The target is a sensor histidine kinase from Actinomycetes, possibly a single domain of it. Its site spans a helix face, neighbouring strands and a loop. The binder is a nanobody, numbered sequentially along its chain.

Target: MRIDLDESVTDGAKAPGATGRTAYRVVQEALTNARKHAPGQPVTITVHGAPGAGLTVEVTNPVPEGTRPRVPGGELGLIGLQERAALVGGALTYGRHGQTHRVQARLPWPA

Starting nanobody: EVQLVESGGGLVQAGGSLRLSCVASGISIRKIVVAWYRQPPGNERDWVATIIGGLSLYADSVKGRFTVSRDNAKNTLYLQMNSLEPEDTATYYCWDNTNRIWGQGTLVTVSS

Predicted starting complex, target first:
Amino acid sequence: MRIDLDESVTDGAKAPGATGRTAYRVVQEALTNARKHAPGQPVTITVHGAPGAGLTVEVTNPVPEGTRPRVPGGELGLIGLQERAALVGGALTYGRHGQTHRVQARLPWPA
Amino acid sequence: EVQLVESGGGLVQAGGSLRLSCVASGISIRKIVVAWYRQPPGNERDWVATIIGGLSLYADSVKGRFTVSRDNAKNTLYLQMNSLEPEDTATYYCWDNTNRIWGQGTLVTVSS
């Protein structure tokens, strides 16, 4: 699995613990799903945010032609993380957009 | 062969500091999602810190005391641990979440 990282967060910025834990779990689950559903494809992880602006984490991977559509229930880990993101005041969305699968979390990062 | 090798553990007094290193070989550390975990004696491995691009993320228990960083030229992940407490006693592991590989661990003992 190859990862491309794209970020605009300064090195000294530290998100709140619950936001950080949730962001890391989103990345972990998105990588697990990419390995399962799009093996051998590159994964792009985008991280940006700042205190007062929030934290956005996005994980995308290509979905090759002929790949079977994701079925309901096949993404139970993401459903659980969607609930977890809501509990910390954020949101998580996921789905296929053309030939790309996207997982995006927007999480609070207070000033 | 991808390998992660931790070092820098040892015995330290409460209030002291240690810097852990995790040297990767067989893969570039900038191309993987890496994290620090720790396993206190008789307990499960707990997430400590991770770095994703330029973002440093911490468990609440270590925030403000520990700093994770990366030196891409040395292919090394670091964990600077300050204001150590006896509760920080654990074996510390480097985890490559991308390839699902653990290092061998390095023991940190914090005495009161």
């Amino acid at each position: 699995m190859r990862i491309d990282l794209d970020e605009s967060v300064t090195d000294g910025a530290k998100a709140p613990g619950a936001t950080g834990r949730t962001a890391y779990r989103v990345v972990q689950e998105a990588l697990t799903n990419a390995r399962k559903h799009a093996p051998g494809q590159p994964v792009t992880i985008t991280v940006h945010g700042a205190p007062g602006a929030g934290l956005t984490v996005e994980v995308t991977n290509p979905v090759p032609e002929g790949t079977r559509p994701r079925v309901p229930g096949g993404e139970l880990g993401l459903i659980g993380l969607q609930e977890r993101a809501a509990l910390v005041g954020g949101a998580l969305t996921y789905g296929r957009h053309g030939q790309t699968h996207r997982v995006q979390a927007r999480l609070p990062w207070p000033a | 062969e991808v390998q992660l090798v931790e070092s820098g553990g040892g015995l330290v007094q409460a209030g002291g500091s240690l810097r852990l290193s995790c040297v990767a070989s067989g893969i570039s550390i900038r191309k993987i999602v890496v994290a620090w975990y720790r396993q206190p004696p008789g307990n499960e491995r707990d997430w400590v810190a991770t770095i994703i691009g330029g973002l440093s993320l911490y468990a609440d228990s270590v925030k403000g005391r520990f700093t994770v960083s990366r030196d891409n030229a040395k292919n090394t992940l670091y964990l600077q641990m300050n204001s150590l407490e006896p509760e920080d006693t654990a074996t510390y592991y480097c985890w490559d979440n991308t390839n699902r590989i653990w290092g061998q661990g390095t023991l940190v003992t914090v005495s009161s």

All structures and binding changes here are computational predictions, not laboratory measurements. Each step alters the current lead, initially the starting nanobody, and its substitutions are kept only where stated.

## Step 1: position 58

In CDR2, Tyr58 rests against target Lys14. Is Tyr58→Phe predicted to improve on the current lead?

No, it is on par. Phenylalanine makes no stable contact, suggesting that the tyrosine's packing adds little.

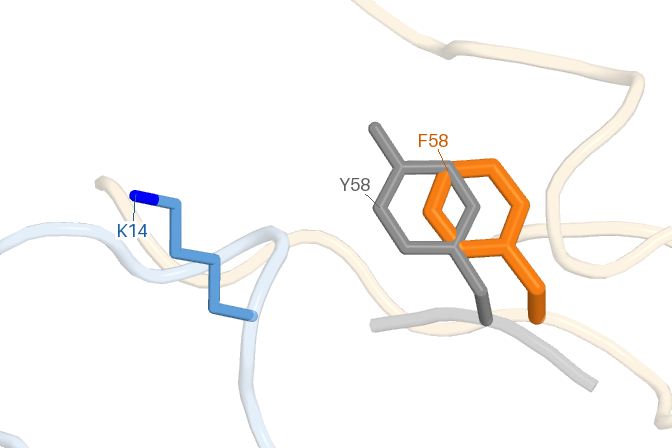
Tyr58→Phe beside target Lys14, with the old side chain gray, the new one orange and the target blue. These views use one predicted model apiece and draw its polar contacts as dashes; some don't hold up in repeat predictions, and the text doesn't count them.

## Step 2: positions 50, 54 and 55

Within CDR2, Thr50 touches target Tyr24, Gly54 grazes the target loop, and Leu55 nestles among target Val9, Val47, Leu55 and Trp109. Is Thr50→Ile + Gly54→Gln + Leu55→Arg predicted to be a poorer binder?

Yes, far poorer. No reliable binding arrangement emerges. Burying arginine's charge in a hydrophobic pocket is a plausible cause, though untested alone.

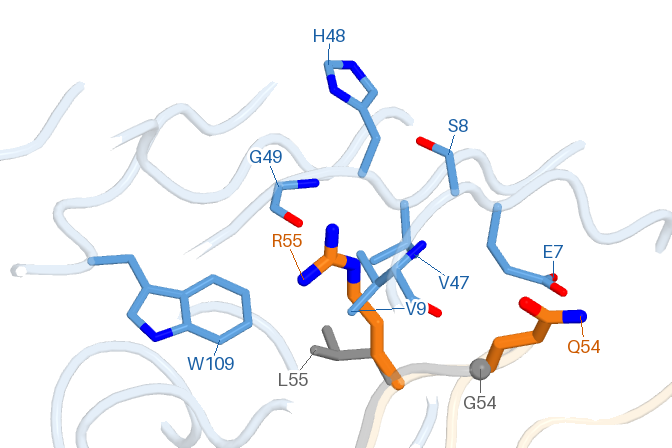
Leu55→Arg and Gly54→Gln overlaid on the earlier pose, near target Glu7, Val9, Val47 and Trp109.

## Step 3: position 97

Asn97 in CDR3 hydrogen-bonds to target Gln28. Is Asn97→Asp likely to reinforce the interaction?

Yes, it is likely reinforced, and this variant becomes the current lead. Aspartate keeps that bond, adds one to target Tyr24 and bonds through its backbone to target Arg35. Its carboxylate probably suits these hydrogen-bond donors better than an amide does.

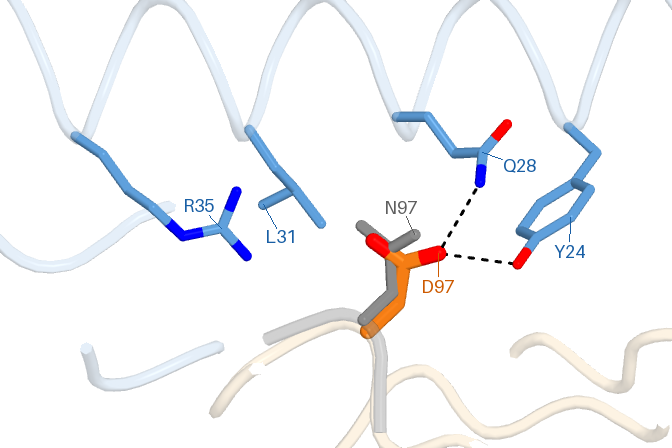
Asn97→Asp with target Tyr24, Gln28, Leu31 and Arg35.

## Step 4: positions 31, 57 and 58

Lys31 in CDR1 brushes target Ile3, Leu57 lies against target Gly20 and Tyr24, and Tyr58 meets target Lys14. What is the predicted effect of Lys31→Gln + Leu57→Met + Tyr58→Asp on binding?

Positive, so all three join the current lead. Gln31 touches target Arg2 and pairs backbones with target Ile3, Met57 keeps leucine's contacts, and Asp58 forms a salt bridge with target Lys14. Binder Ser56 also gains a bond to target Ala13. Charge pairing may help, but the credit cannot be divided.

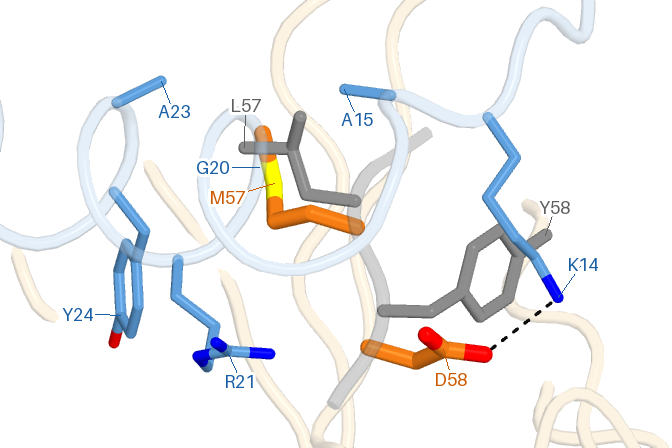
Leu57→Met and Tyr58→Asp with target Lys14, Gly20 and Tyr24.

## Step 5: position 100

Arg100 in CDR3 sits against target Arg35, which is also positive. Compared with the current lead, does Arg100→Glu improve predicted binding?

No, binding is on a par. Glutamate turns the like-charge contact into a salt bridge, but surrounding water may dampen both interactions.

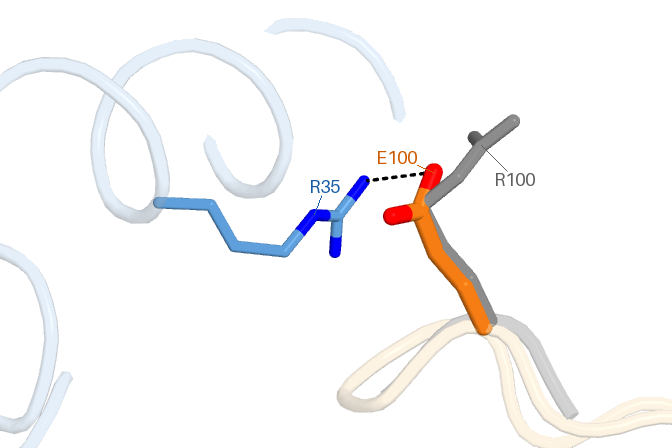
Arg100→Glu beside target Arg35.

## Step 6: positions 33, 50 and 58

Val33 in CDR1 contacts target Val27 and Leu31, Thr50 meets target Tyr24, and Asp58 pairs with target Lys14. What happens to predicted affinity with Val33→Leu + Thr50→Asn + Asp58→Phe?

It falls sharply. Leu33 additionally reaches target Ile3 and Asn50 still meets Tyr24, but Phe58 cannot form the salt bridge. That loss may contribute, along with loosening around binder Ser56.

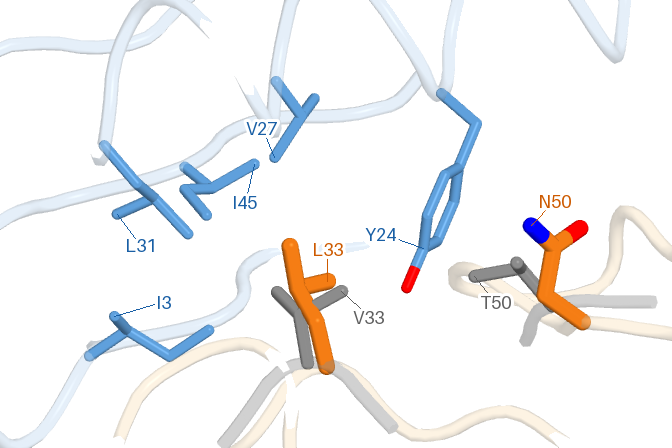
Val33→Leu and Thr50→Asn with target Ile3, Tyr24, Val27 and Leu31.

## Step 7: position 55

Binder Leu55 fills the pocket lined by target Ala15, Val47, Leu55 and Trp109. Is Leu55→Pro a predicted improvement?

No, it is a setback. Proline touches target Val9, Val47 and Trp109, while binder Gly54 and Ser56 lose hydrogen bonds. Its short, rigid ring probably underfills the pocket and distorts CDR2.

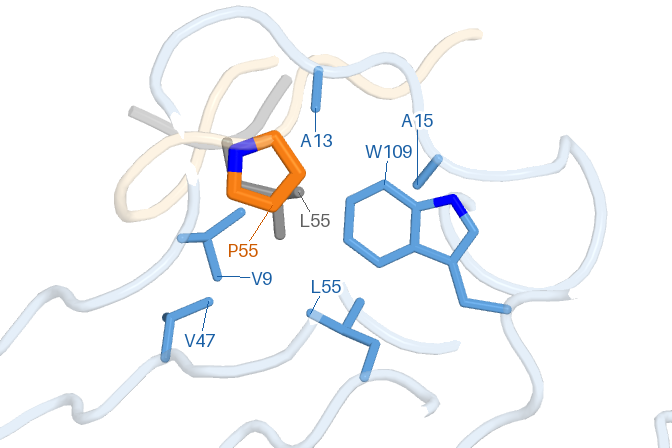
Leu55→Pro among target Val9, Ala15, Val47, Leu55 and Trp109.

## Step 8: positions 33, 56 and 57

Val33 touches target Val27 and Leu31, Ser56 hydrogen-bonds to the backbone of target Ala13 and Ala15, and Met57 covers target Gly20 and Tyr24. Is Val33→Ile + Ser56→Lys + Met57→Leu expected to bind more poorly?

Yes, more poorly. Leu57 preserves its contacts, but Ile33 shifts to target Ile45 and Lys56 only skims the loop. Losing serine's bonds is one possible explanation.

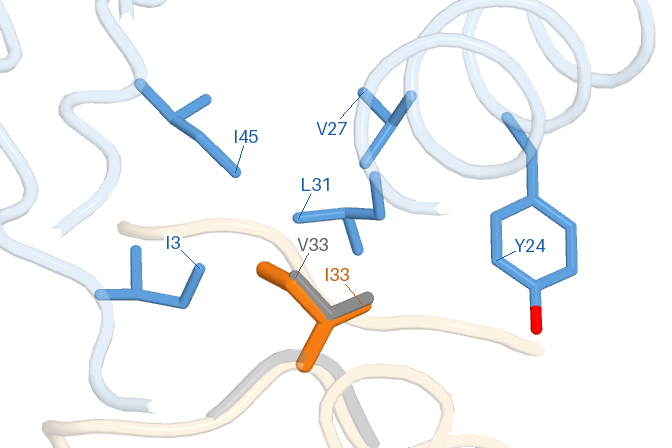
Val33→Ile near target Val27, Leu31 and Ile45.

## Step 9: position 98

Thr98 in CDR3 leans on target Met1 and bonds through its backbone to target Arg35. Is Thr98→Gly likely to strengthen the interaction?

No, it is likely unchanged. The backbone bond survives, so the side chain seems dispensable. Binder Gln31 loses its contacts, perhaps offset by new salt bridges from binder Arg70 to target Glu7 and Asp11.

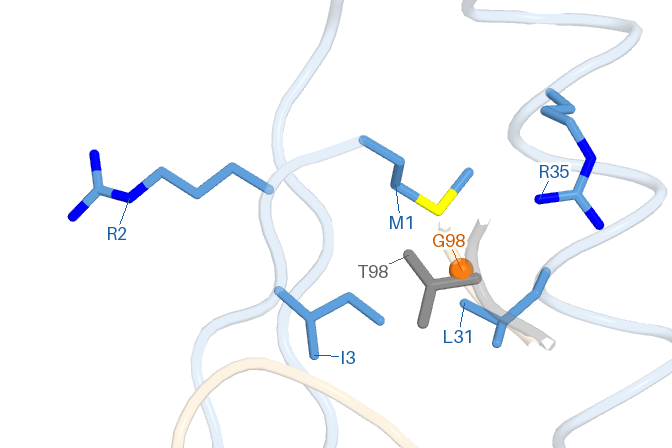
Thr98→Gly near target Met1 and Arg35.

## Step 10: positions 58, 97 and 99

Asp58 pairs with target Lys14, Asp97 bonds to target Tyr24 and Gln28, and Asn99 in CDR3 bonds to target Met1's backbone. What is the predicted effect of Asp58→Tyr + Asp97→Asn + Asn99→Ser?

Negative. Tyr58 keeps the packing without the salt bridge, Asn97 retains the hydrogen bonds, and Ser99 loses contact. Removing two negative charges near target Lys14 and Arg35 may be the cost.

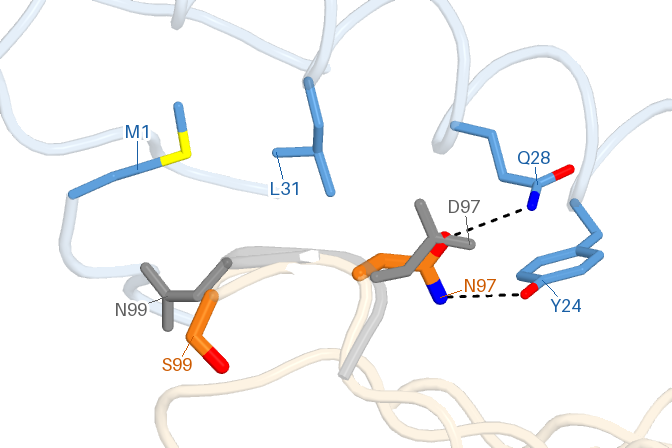
Asp97→Asn and Asn99→Ser with target Met1, Tyr24 and Gln28.

## Step 11: positions 53, 56 and 99

Gly53 in CDR2 grazes target Leu5 and Glu7, Ser56 bonds to the target loop, and Asn99 to target Met1. Does Gly53→Pro + Ser56→Asp + Asn99→Ala bind better than the current lead in the prediction?

No, binding declines steeply. Pro53 meets target Leu5 and Asp56 pairs with target Lys14, but the hydrogen bonds at 56 and 99 disappear. A new salt bridge apparently cannot offset the combined disruption.

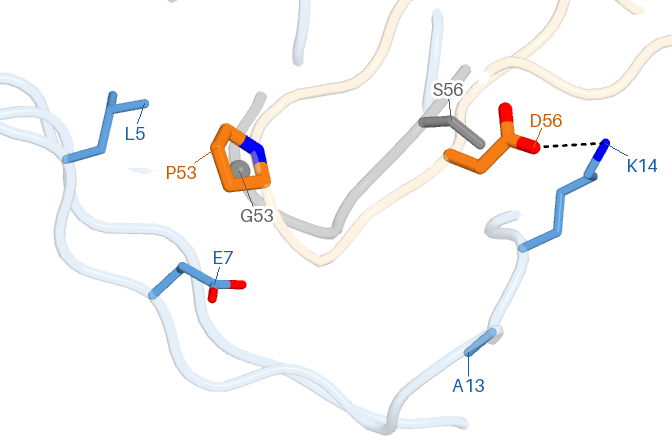
Ser56→Asp and Gly53→Pro with target Leu5, Glu7, Ala13 and Lys14.

## Step 12: positions 56, 57 and 98

Ser56 holds the target loop, Met57 contacts target Gly20 and Tyr24, and Thr98 touches target Met1. How does predicted affinity respond to Ser56→Pro + Met57→Leu + Thr98→Asn?

It falls. Leu57 keeps only Gly20, Asn98 moves to target Ile3, and Pro56 loses contact. Proline has no backbone hydrogen to donate, which may help unzip CDR2 from the loop.

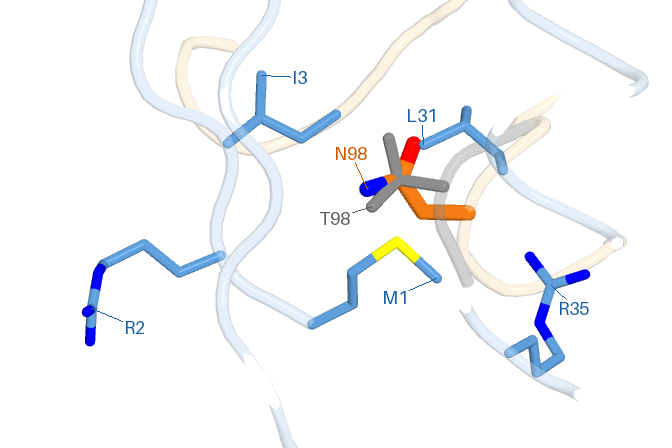
Thr98→Asn near target Met1, Ile3 and Arg35.

## Step 13: position 54

Gly54 makes backbone hydrogen bonds to target Glu7, Gly12 and Ala13. Is Gly54→Lys predicted to be an improvement?

No, it is about level. Lysine lies against target Glu7 and Asp11 without forming a salt bridge, and the Gly12 bond is lost. There seems to be room here, but little to gain.

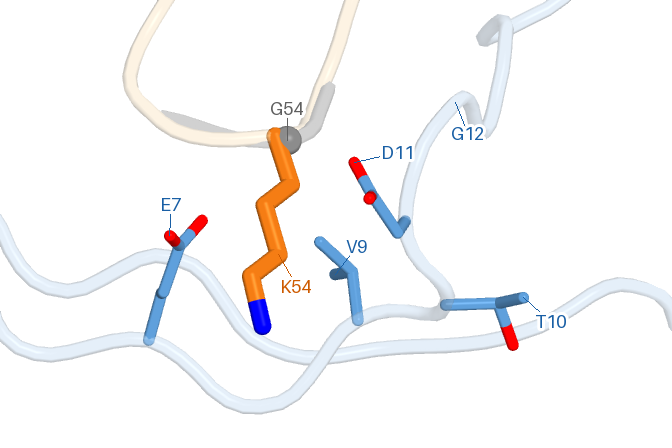
Gly54→Lys beside target Glu7, Asp11 and Gly12.

## Step 14: positions 53, 98 and 100

Gly53 lies near target Leu5 and Glu7, while Thr98 and Arg100 both contact target Arg35. Is Gly53→Tyr + Thr98→Arg + Arg100→Lys a poorer binder in the prediction?

Yes, much poorer. Tyr53 presses on target Ile3, Leu5 and Glu7, Arg98 trades its backbone bond to Arg35 for a like-charge encounter, and Lys100 disengages. Crowding, repulsion or both could be responsible.

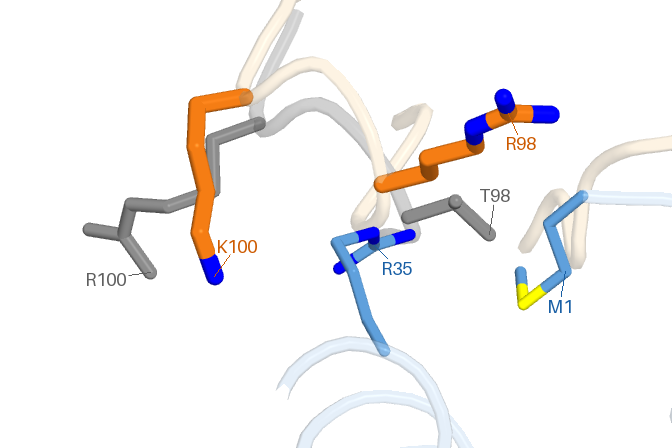
Thr98→Arg and Arg100→Lys near target Met1 and Arg35, with the old binder overlaid on the new pose.

## Step 15: positions 50, 55 and 56

Thr50 contacts target Tyr24, binder Leu55 occupies the pocket, and Ser56 bonds to the target loop. Is Thr50→Arg + Leu55→Pro + Ser56→Gly likely to reinforce binding?

No, it is likely to undermine it severely, and no dependable pose is found. Proline alone is already unfavorable, and a bulky arginine and the missing serine hydroxyl may compound the damage.

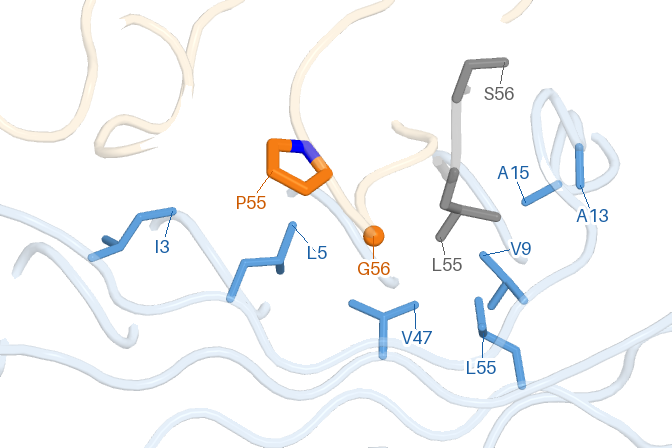
Leu55→Pro and Ser56→Gly overlaid on the earlier pose, near target Ala13, Ala15, Val47 and Leu55.

## Step 16: position 97

Asp97 hydrogen-bonds to target Tyr24, Gln28 and Arg35. What effect is Asp97→Phe expected to have on binding?

A negative one. Phenylalanine contacts target Gln28 and Leu31 but keeps only the backbone bond to Arg35. Binder framework residue Tyr37 also loses its bonds to Tyr24 and Gln28, suggesting that the ring disrupts a shared polar network.

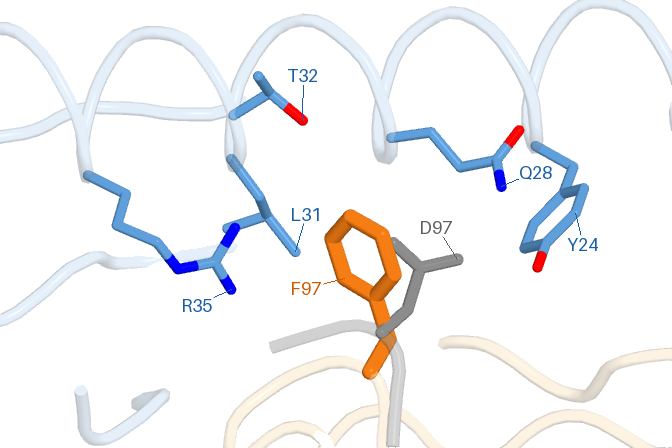
Asp97→Phe with target Tyr24, Gln28, Leu31 and Arg35.

## Step 17: positions 57, 58 and 100

Met57 covers target Gly20 and Tyr24, Asp58 pairs with target Lys14, and Arg100 touches target Arg35. Against the current lead, does Met57→Val + Asp58→Trp + Arg100→Gln improve predicted binding?

No, binding declines. Gln100 still touches Arg35, but Val57 misses Tyr24 and Trp58 gives up the salt bridge. Since position 100 tolerates even charge reversal, the CDR2 substitutions are the likelier cause.

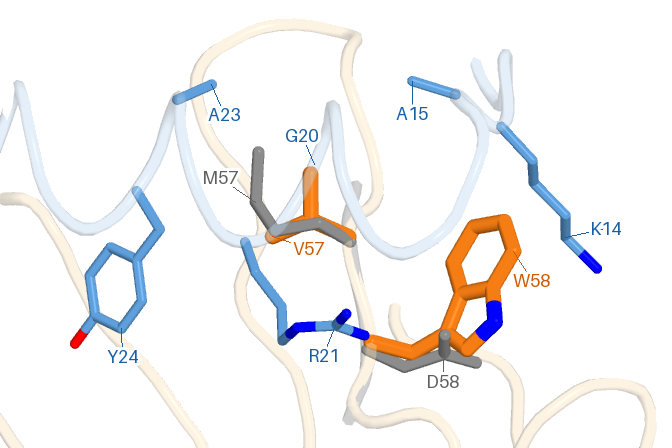
Met57→Val and Asp58→Trp with target Lys14, Gly20 and Tyr24.

## Step 18: position 55

Binder Leu55 sits among target Ala15, Val47, Leu55 and Trp109. What happens to predicted affinity with Leu55→Gln?

It drops sharply. Glutamine touches target Val9 and Trp109 and bonds to the backbone of target Ala13 and Ala15, but leaves Val47 and Leu55. These polar bonds seem a poor substitute for hydrophobic filling.

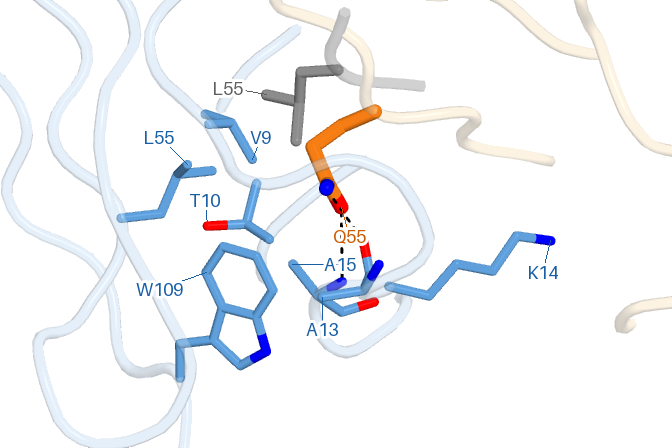
Leu55→Gln among target Val9, Ala13, Ala15, Leu55 and Trp109.

## Step 19: position 54

Gly54's backbone bonds to target Glu7, Gly12 and Ala13. Is Gly54→Leu predicted to improve on the current lead?

No, the two are comparable. Leucine keeps only the Glu7 bond but lies against target Glu7 and Asp11, which may compensate.

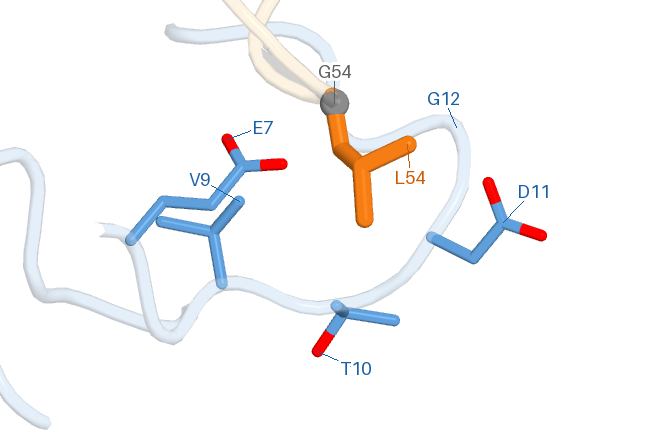
Gly54→Leu beside target Glu7, Asp11 and Gly12.

## What the predictions favor

The best design comes from step 4 and carries Lys31→Gln + Leu57→Met + Tyr58→Asp + Asn97→Asp. It is predicted, with a confidently modelled interface, to bind far better than the starting nanobody.

Final nanobody: EVQLVESGGGLVQAGGSLRLSCVASGISIRQIVVAWYRQPPGNERDWVATIIGGLSMDADSVKGRFTVSRDNAKNTLYLQMNSLEPEDTATYYCWDDTNRIWGQGTLVTVSS

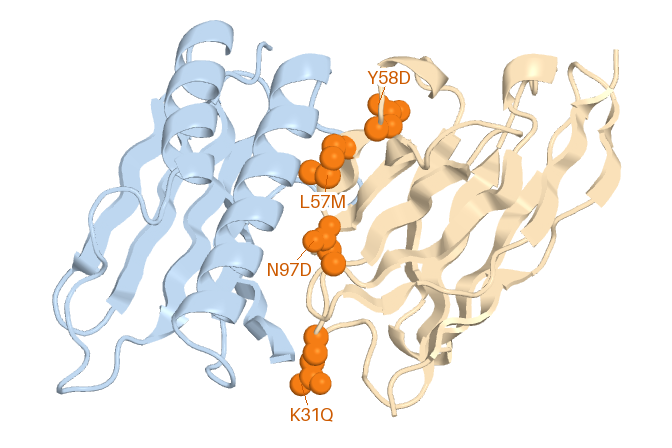
The final complex, with the target pale blue, the binder pale orange and side chains that differ from the start as orange spheres.

The clearest predicted preferences are leucine at binder position 55, filling the hydrophobic pocket, and aspartate at 97, bonding alongside binder Tyr37 to target Tyr24 and Gln28. The predictions disfavor proline or glutamine at 55 and phenylalanine at 97.

Evidence from combined substitutions also favors serine at 56 to hold the target loop, aspartate at 58 opposite target Lys14, and glycine at 53. Binder Val33, Thr50 and Met57 cover the helix face, while framework Trp47 rests on target Tyr24 and Asp60 pairs with target Arg21.

Binder positions 54, 98 and 100 tolerate the single substitutions tried, without predicted gain. Above all, the predictions favor keeping the pocket filled and the hydrogen-bond networks intact, and avoiding trading either for extra bulk or a new salt bridge.